# Mutational analysis of a minibinder against a Cutibacterium DUF3000 family protein

The target is a DUF3000 family protein from Cutibacterium.

Target sequence: MYPVDFEELRSRILKYSWSSKLEVREIPAPTRISPFSVAIEGSVIIKGDELGSGRLILLHNPSGSEAWRGTSRFVAMIRAEVDPSMASDPLVGNVAWSWLTDSLDTHHALRHAEAGTVTSVVSRPFGQLAADPESNHIEVRASWTPTFSTAEDVDSHAESWSDLCLLSCGVSPIPDEITAISPRRAKLA

Starting binder sequence: MVKLSDLGPKSQFNLIELKFLFQDVPKDDPEAKKIFDKIKDKILKEVPEKNREEIKKKLEEYLYD

The predicted pose of the binder on its target:
Amino acid sequence: MYPVDFEELRSRILKYSWSSKLEVREIPAPTRISPFSVAIEGSVIIKGDELGSGRLILLHNPSGSEAWRGTSRFVAMIRAEVDPSMASDPLVGNVAWSWLTDSLDTHHALRHAEAGTVTSVVSRPFGQLAADPESNHIEVRASWTPTFSTAEDVDSHAESWSDLCLLSCGVSPIPDEITAISPRRAKLA
Amino acid sequence: MVKLSDLGPKSQFNLIELKFLFQDVPKDDPEAKKIFDKIKDKILKEVPEKNREEIKKKLEEYLYD
């Protein structure tokens, strides 16, 4: 068995065909954590408004890491504006985490050693700021160790990160053309 | 030999976010230094004592790179 070449994984991430609701660009990857890395940032844009953003980093160390229990590590970091009721819901962490794990399962993204946190932030203005709107957001931090047999295996992880970004913003990952109105036929004899 | 990739997931989240937060901030900014020092101390508490000196050196190189 030959290990998958990191440059193949990096190239495939950078050329991935992302959802039209997610504007993706390469960003500088953190140096000195691992010998090889790539980072992207996605912005969830609906009708010209940014509802949230996410980063996806793939770290690679051919020597391996005991903390990862592997040679590669995905790190995802999402910030999304949410409704006040969601930001205050004690189950928001469980729900957001399930968006990631359910999406990884749905796309058959083989992995282990998942770890993460979900943080809710509520900001209420007072005094001279009392006319300002309340703001509410969540922050999801996740990491997991992928299993790659071929470079194509990266696709399921990329799609799962895209799903997490969209779901965190309350946006369906299902493309609009799949939800198009089905034709109806009135049969008049 | 101990590597930054051997740190636990919370420490790796903190390091990665620190780089993104301060990528456009001067390295000698006194407020950024306070944040760097707090994160460094937090990571070192989670490292076995025998490895702390090596990790401290790597963190200083990372934070001031």

All structures and binding effects described here are computed predictions, not measurements.

## The N-terminal loop and helix 1

Step 1 introduces L4I and S5E into the binder's N-terminal loop. L4 only grazes target R32 and I33, whereas S5 rests against target I33 and W68 and hydrogen-bonds to both, as well as to N61 and S65. Predicted affinity decreases sharply, and the starting design remains the incumbent. The variant cannot be placed reliably on the target, so no contacts explain the loss.

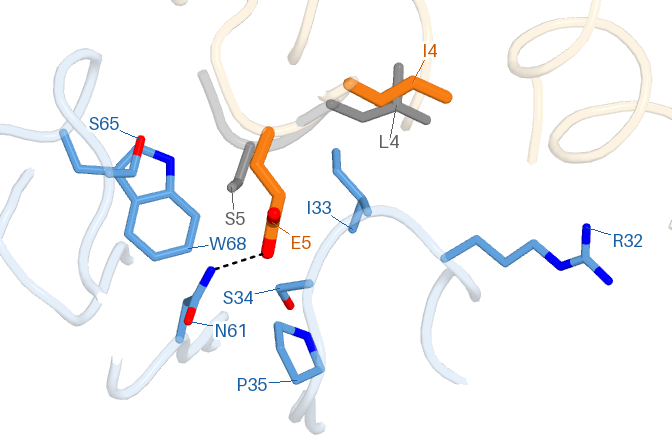
S5E and L4I near target R32, I33, N61 and W68, with old side chains gray, new ones orange and target residues blue. In every panel, a dashed line is a polar contact in that particular model; some don't hold up in repeat predictions, and the text doesn't count them.

Step 2 makes N14M and K19H in helix 1. N14 has no stable target contact, and K19 just brushes target T31. The variant outperforms the start in silico by a wide margin and becomes the incumbent. H19 hydrogen-bonds to the backbone of target P28 and lies against A29 and P30, while binder E61 and Y62 gain contacts with target R32. Since M14 still has no partner, the histidine's fit to this proline-rich loop is the likelier cause, although neither mutation is tested alone.

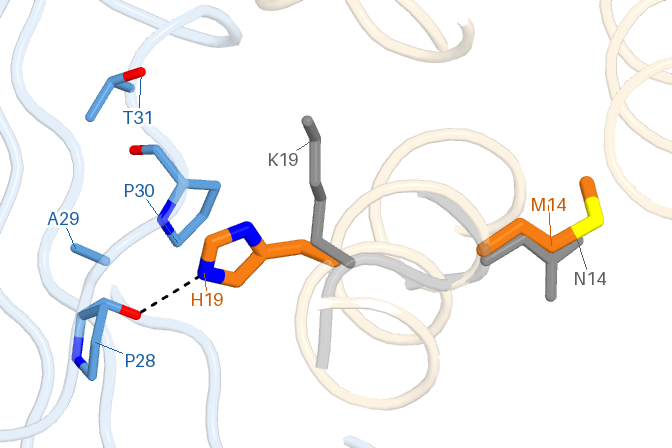
K19H and N14M, shown with target P28, A29, P30 and T31.

Step 3 combines F13N and H19Y. F13 covers a strand surface formed by target V75, M77, G116 and R141 through S143, and H19 engages target P28 through P30. The pair is predicted to diminish binding greatly and is discarded. N13 scarcely reaches the strands, while Y19 stays on the loop and moves its hydrogen bond to target A29. Losing the phenyl ring's broad nonpolar contact is a plausible cause.

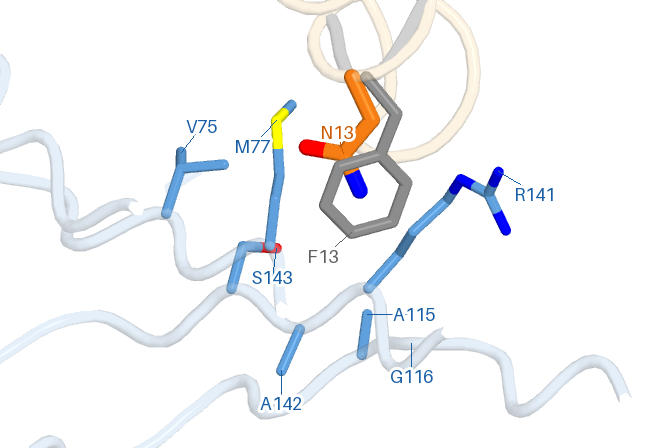
F13N beside target V75, M77, R141 and S143.

Step 4 tests S5L, I16V and E61K. S5 hydrogen-bonds to target residues including I33 and N61, I16 contacts target I33, I57, V75 and M77, and the E61 backbone bonds to target R32. This variant ranks far lower, leaving the incumbent in place. L5 packs broadly but lacks the bonds to target I33 and N61, and V16 retains only target I57 and M77. K61 keeps its backbone bond, but binder D65 loses its salt bridge to target R32. Any of these losses could contribute.

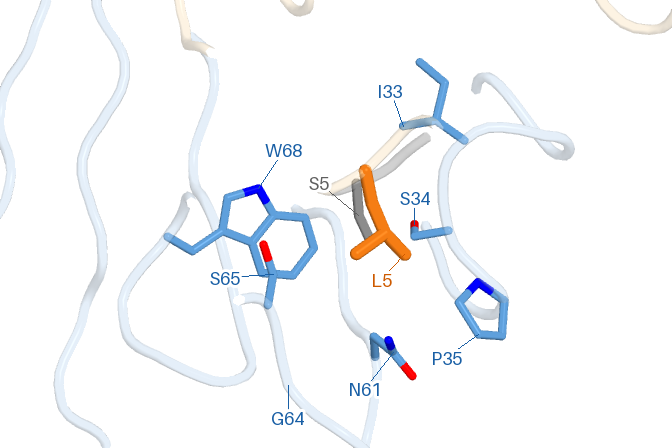
S5L among target I33, S34, N61, S65 and W68.

## Contacts with the target's proline-rich loop and strands

Step 5 pairs H19W with Y62D. Both original residues touch target P30, with H19 also engaging target P28 and A29, and Y62 target R32 and I33. The variant underperforms in silico and is not kept. W19 preserves the bond to target P28 and spreads along the loop, while D62 forms a salt bridge with target R32 but leaves P30 and I33. The new charge pair may not repay the lost aromatic packing.

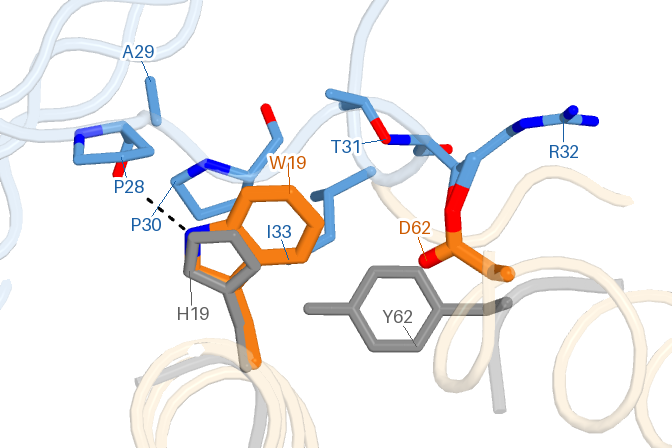
H19W and Y62D along target P28 through I33.

In step 6, the mutations are D6Q and Q12F. D6 skims target G64 through A67, and Q12 hydrogen-bonds to target W68. Predicted affinity decreases steeply, so the incumbent stands. Q6 remains peripheral, and F12 trades the hydrogen bond for packing against target I33, L59, W68, R73 and V75. Binder F13 and I16 lose target M77 and V75, respectively, suggesting that the bulky ring disturbs its neighbors.

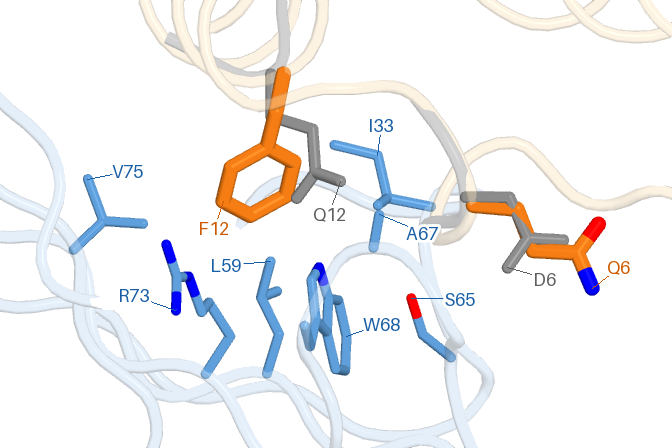
Q12F and D6Q with target I33, L59, S65, W68 and V75.

Step 7 brings together I16A, F20M and Q23F. I16 sits on the nonpolar patch around target V75, F20 contacts target I27, R55 and I57, and Q23 grazes target P28. The combination ranks much lower and is dropped. A16 touches only target V75, M20 reaches target V75 and M77 as well as R55 and I57, and F23 meets target I27, P28 and R55. The binder shifts, and S5 loses its bonds to target I33 and N61, so repacking this face seems to unseat the N-terminal loop.

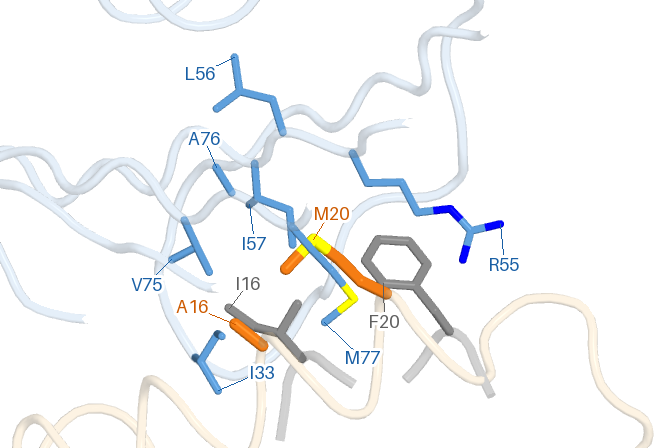
F20M and I16A near target R55, I57, V75 and M77.

Step 8 applies H19R and F20P, replacing the histidine on target P28 through P30 and the phenylalanine on target I27, R55 and I57. A large decrease in predicted affinity follows, and the incumbent is retained. No dependable binding geometry emerges. Proline lacks a backbone amide hydrogen and may distort helix 1, though its effect cannot be separated from the arginine's.

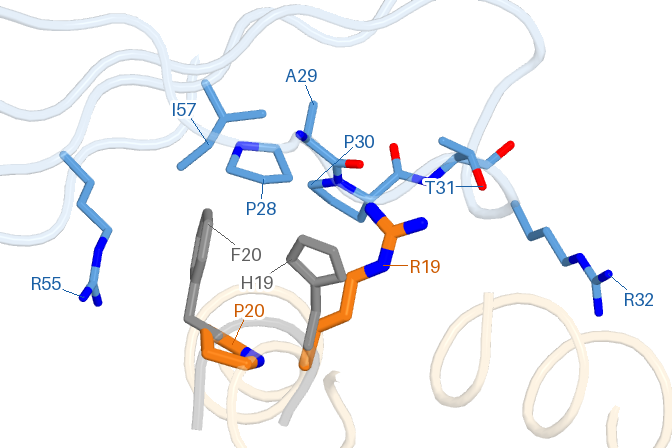
F20P and H19R laid onto the incumbent's pose, near target P28, P30, R55 and I57.

## Around target R141 and R32

Step 9 comprises L4I, E17L and E61D. L4 lightly touches target R32 and I33, E17 contacts target M77 and forms a salt bridge with R141, and E61 bonds through its backbone to target R32. The variant strongly underperforms in silico and is set aside. I4 gains packing with target I33, but L17 keeps only target M77, and D61 loses the backbone bond. The missing salt bridge is a likely contributor, since leucine cannot complement arginine's charge.

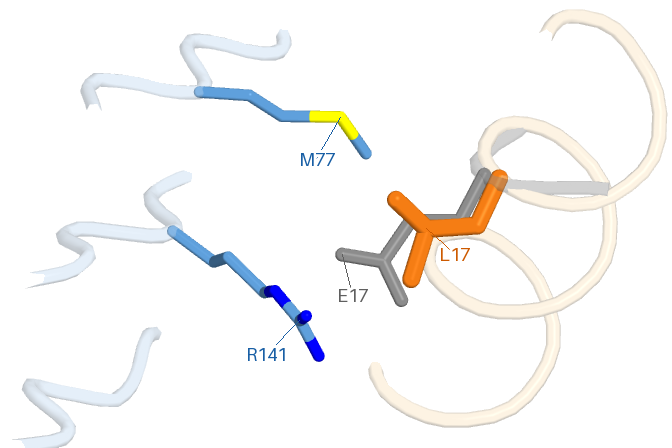
E17L beside target M77 and R141.

Step 10 introduces Q23M, where the glutamine brushes target P28, and E61I, where the backbone bonds to target R32. Predicted affinity is essentially unchanged, and the incumbent stays. M23 now rests on target P28, and I61 keeps the bond while packing against target R32. These gains may be offset as binder D65 loses its salt bridge and Y62 leaves target P30.

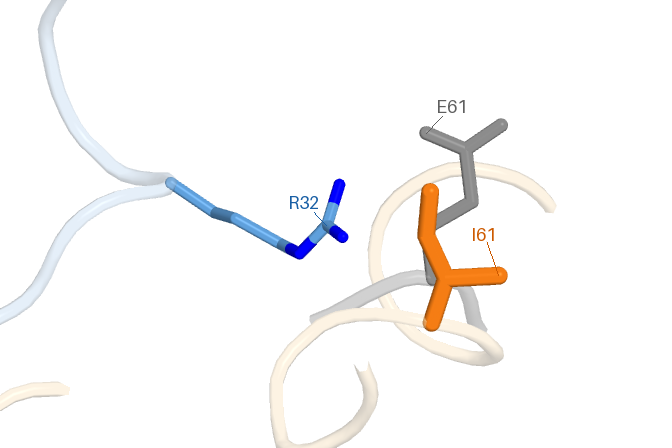
E61I next to target R32.

## Helix 1 and the terminal loops

Step 11 makes K3E, Q12L and Y64N. K3 skims target N61 and S63, Q12 hydrogen-bonds to target W68, and Y64 has no persistent partner. Together the mutations are predicted to boost binding, and the variant becomes the incumbent. E3 hydrogen-bonds to target N61, L12 nestles against target I33, L59 and V75, and the N64 backbone bonds to target R32. Leucine may suit this nonpolar patch without phenylalanine's bulk, but all three mutations add contacts and none can be credited alone.

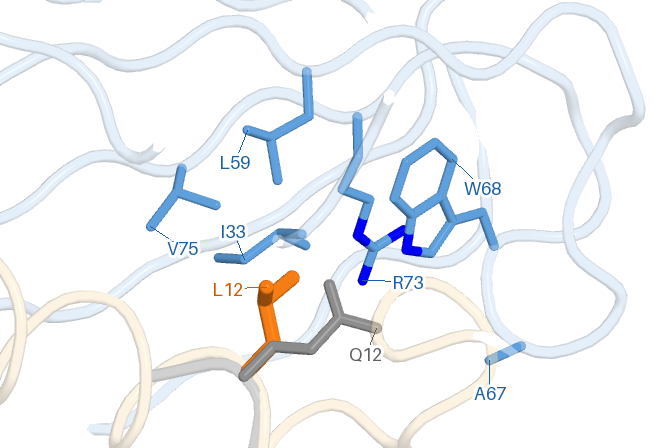
Q12L among target I33, L59, W68 and V75.

Step 12 tests L4V and E17F. L4 makes glancing contact with target R32 and I33, while E17 engages target M77 and R141. The variant ranks far lower and is rejected. V4 remains marginal, F17 finds no stable contact, and binder S5 and Y62 lose packing with target I33. As in step 9, the result suggests that the salt bridge matters, although both steps also alter L4.

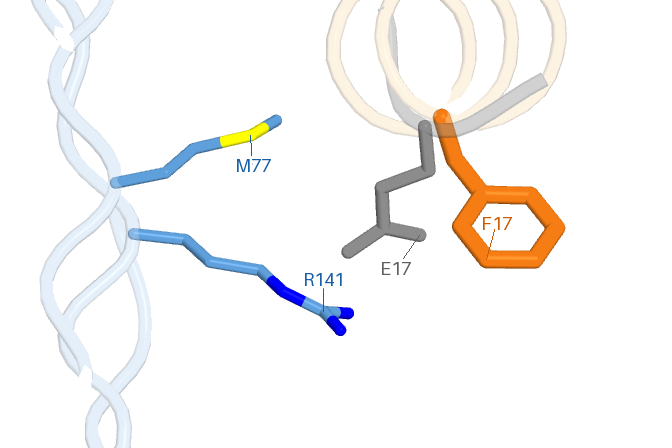
E17F with target M77 and R141.

Step 13 combines L12I and H19Q. L12 contacts target I33, L59 and V75, and H19 holds target P28 through P30. Predicted affinity decreases, and neither mutation is carried forward. I12 only grazes its patch, while Q19 bonds to the backbone of target A29 and packs against P30 alone. Isoleucine's branching near the backbone and the loss of the histidine ring may each loosen the fit.

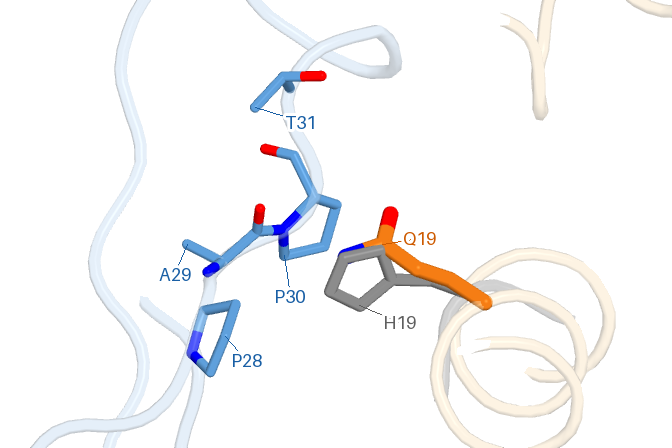
H19Q beside target P28, A29 and P30.

Step 14 applies S5K, G8K and F13L. S5 hydrogen-bonds to target I33, N61, S65 and W68, G8 brushes target A67, and F13 spans the target strands. The set is predicted to diminish binding, so the incumbent holds. K5 gains a bond to target G64 but loses those to I33 and N61, K8 has no stable contact, and L13 reaches only target M77 and R141. The losses echo steps 3 and 4, suggesting preferences for serine at position 5 and a ring at 13.

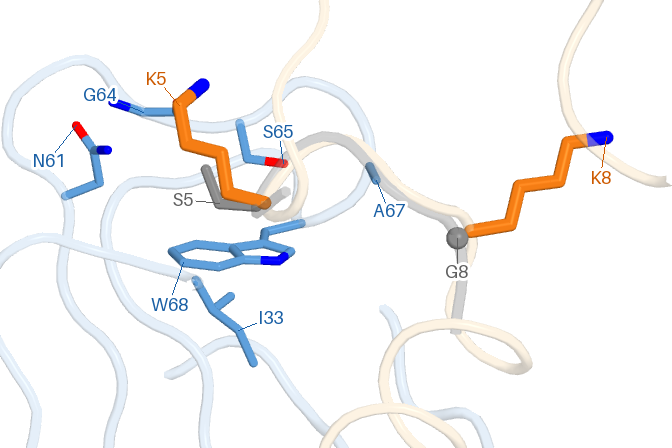
S5K and G8K near target I33, N61, G64, A67 and W68.

Step 15 introduces L4F, L12A and N64I. L4 skims target R32 and I33, L12 covers target I33, L59 and V75, and N64 bonds to target R32. The variant underperforms the incumbent heavily in silico and is discarded. F4 packs against target R32 and I33, but A12 and I64 disengage, and binder S5 and Y62 lose packing with target I33. Alanine is probably too short for its patch, and F4 may displace neighboring contacts.

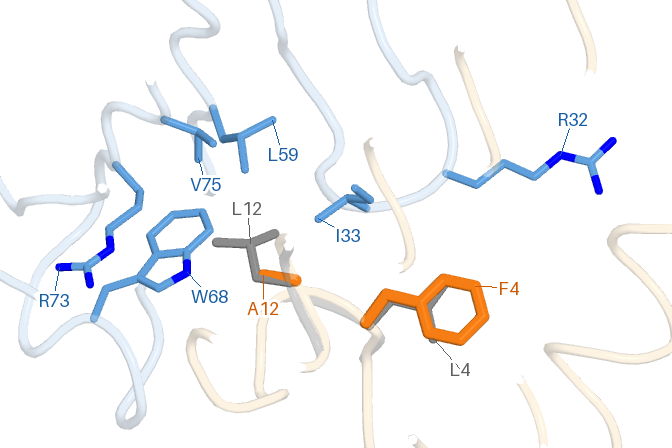
L12A and L4F with target R32, I33, L59 and V75.

## The complete interface

The best design is the step 11 variant, carrying K3E, Q12L, N14M, K19H and Y64N. It ranks far higher than the start, and its interface is predicted with confidence.

Final binder sequence: MVELSDLGPKSLFMLIELHFLFQDVPKDDPEAKKIFDKIKDKILKEVPEKNREEIKKKLEEYLND

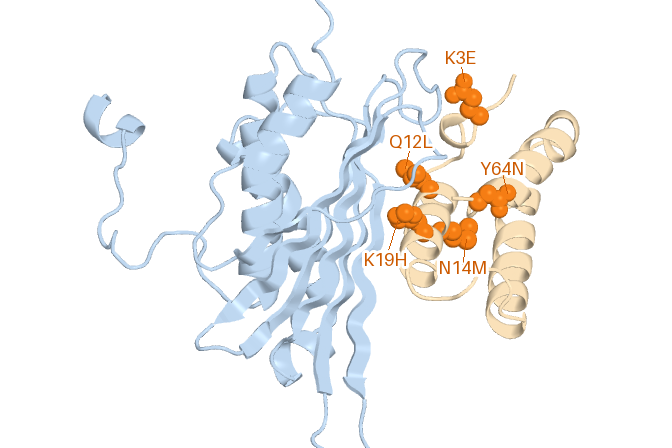
The final complex, with the target pale blue, the binder pale orange and side chains that differ from the start as orange spheres.

The predictions favor a helix that lays a nonpolar face on the target's strands, though every positional preference is inferred from combined mutations. That face has leucine at 12 for target I33, L59 and V75, phenylalanine at 13 for the surface around target M77, isoleucine at 16 for target I33 and M77, and phenylalanine at 20 for target I27, R55 and I57. Alongside it, glutamate at 17 pairs with target R141, and histidine at 19 bonds to the backbone of target P28.

Outside this helix, the predictions favor a small hydrogen-bonding serine at 5, with binder E3 also reaching target N61. They also favor aromatic packing at 62 and polar contacts to target R32, supplied by binder D65 and the backbone at 61 and 64. They disfavor large side chains at 5, shrinking the nonpolar face, phenylalanine or isoleucine at 12, hydrophobic replacements at 17, and proline at 20.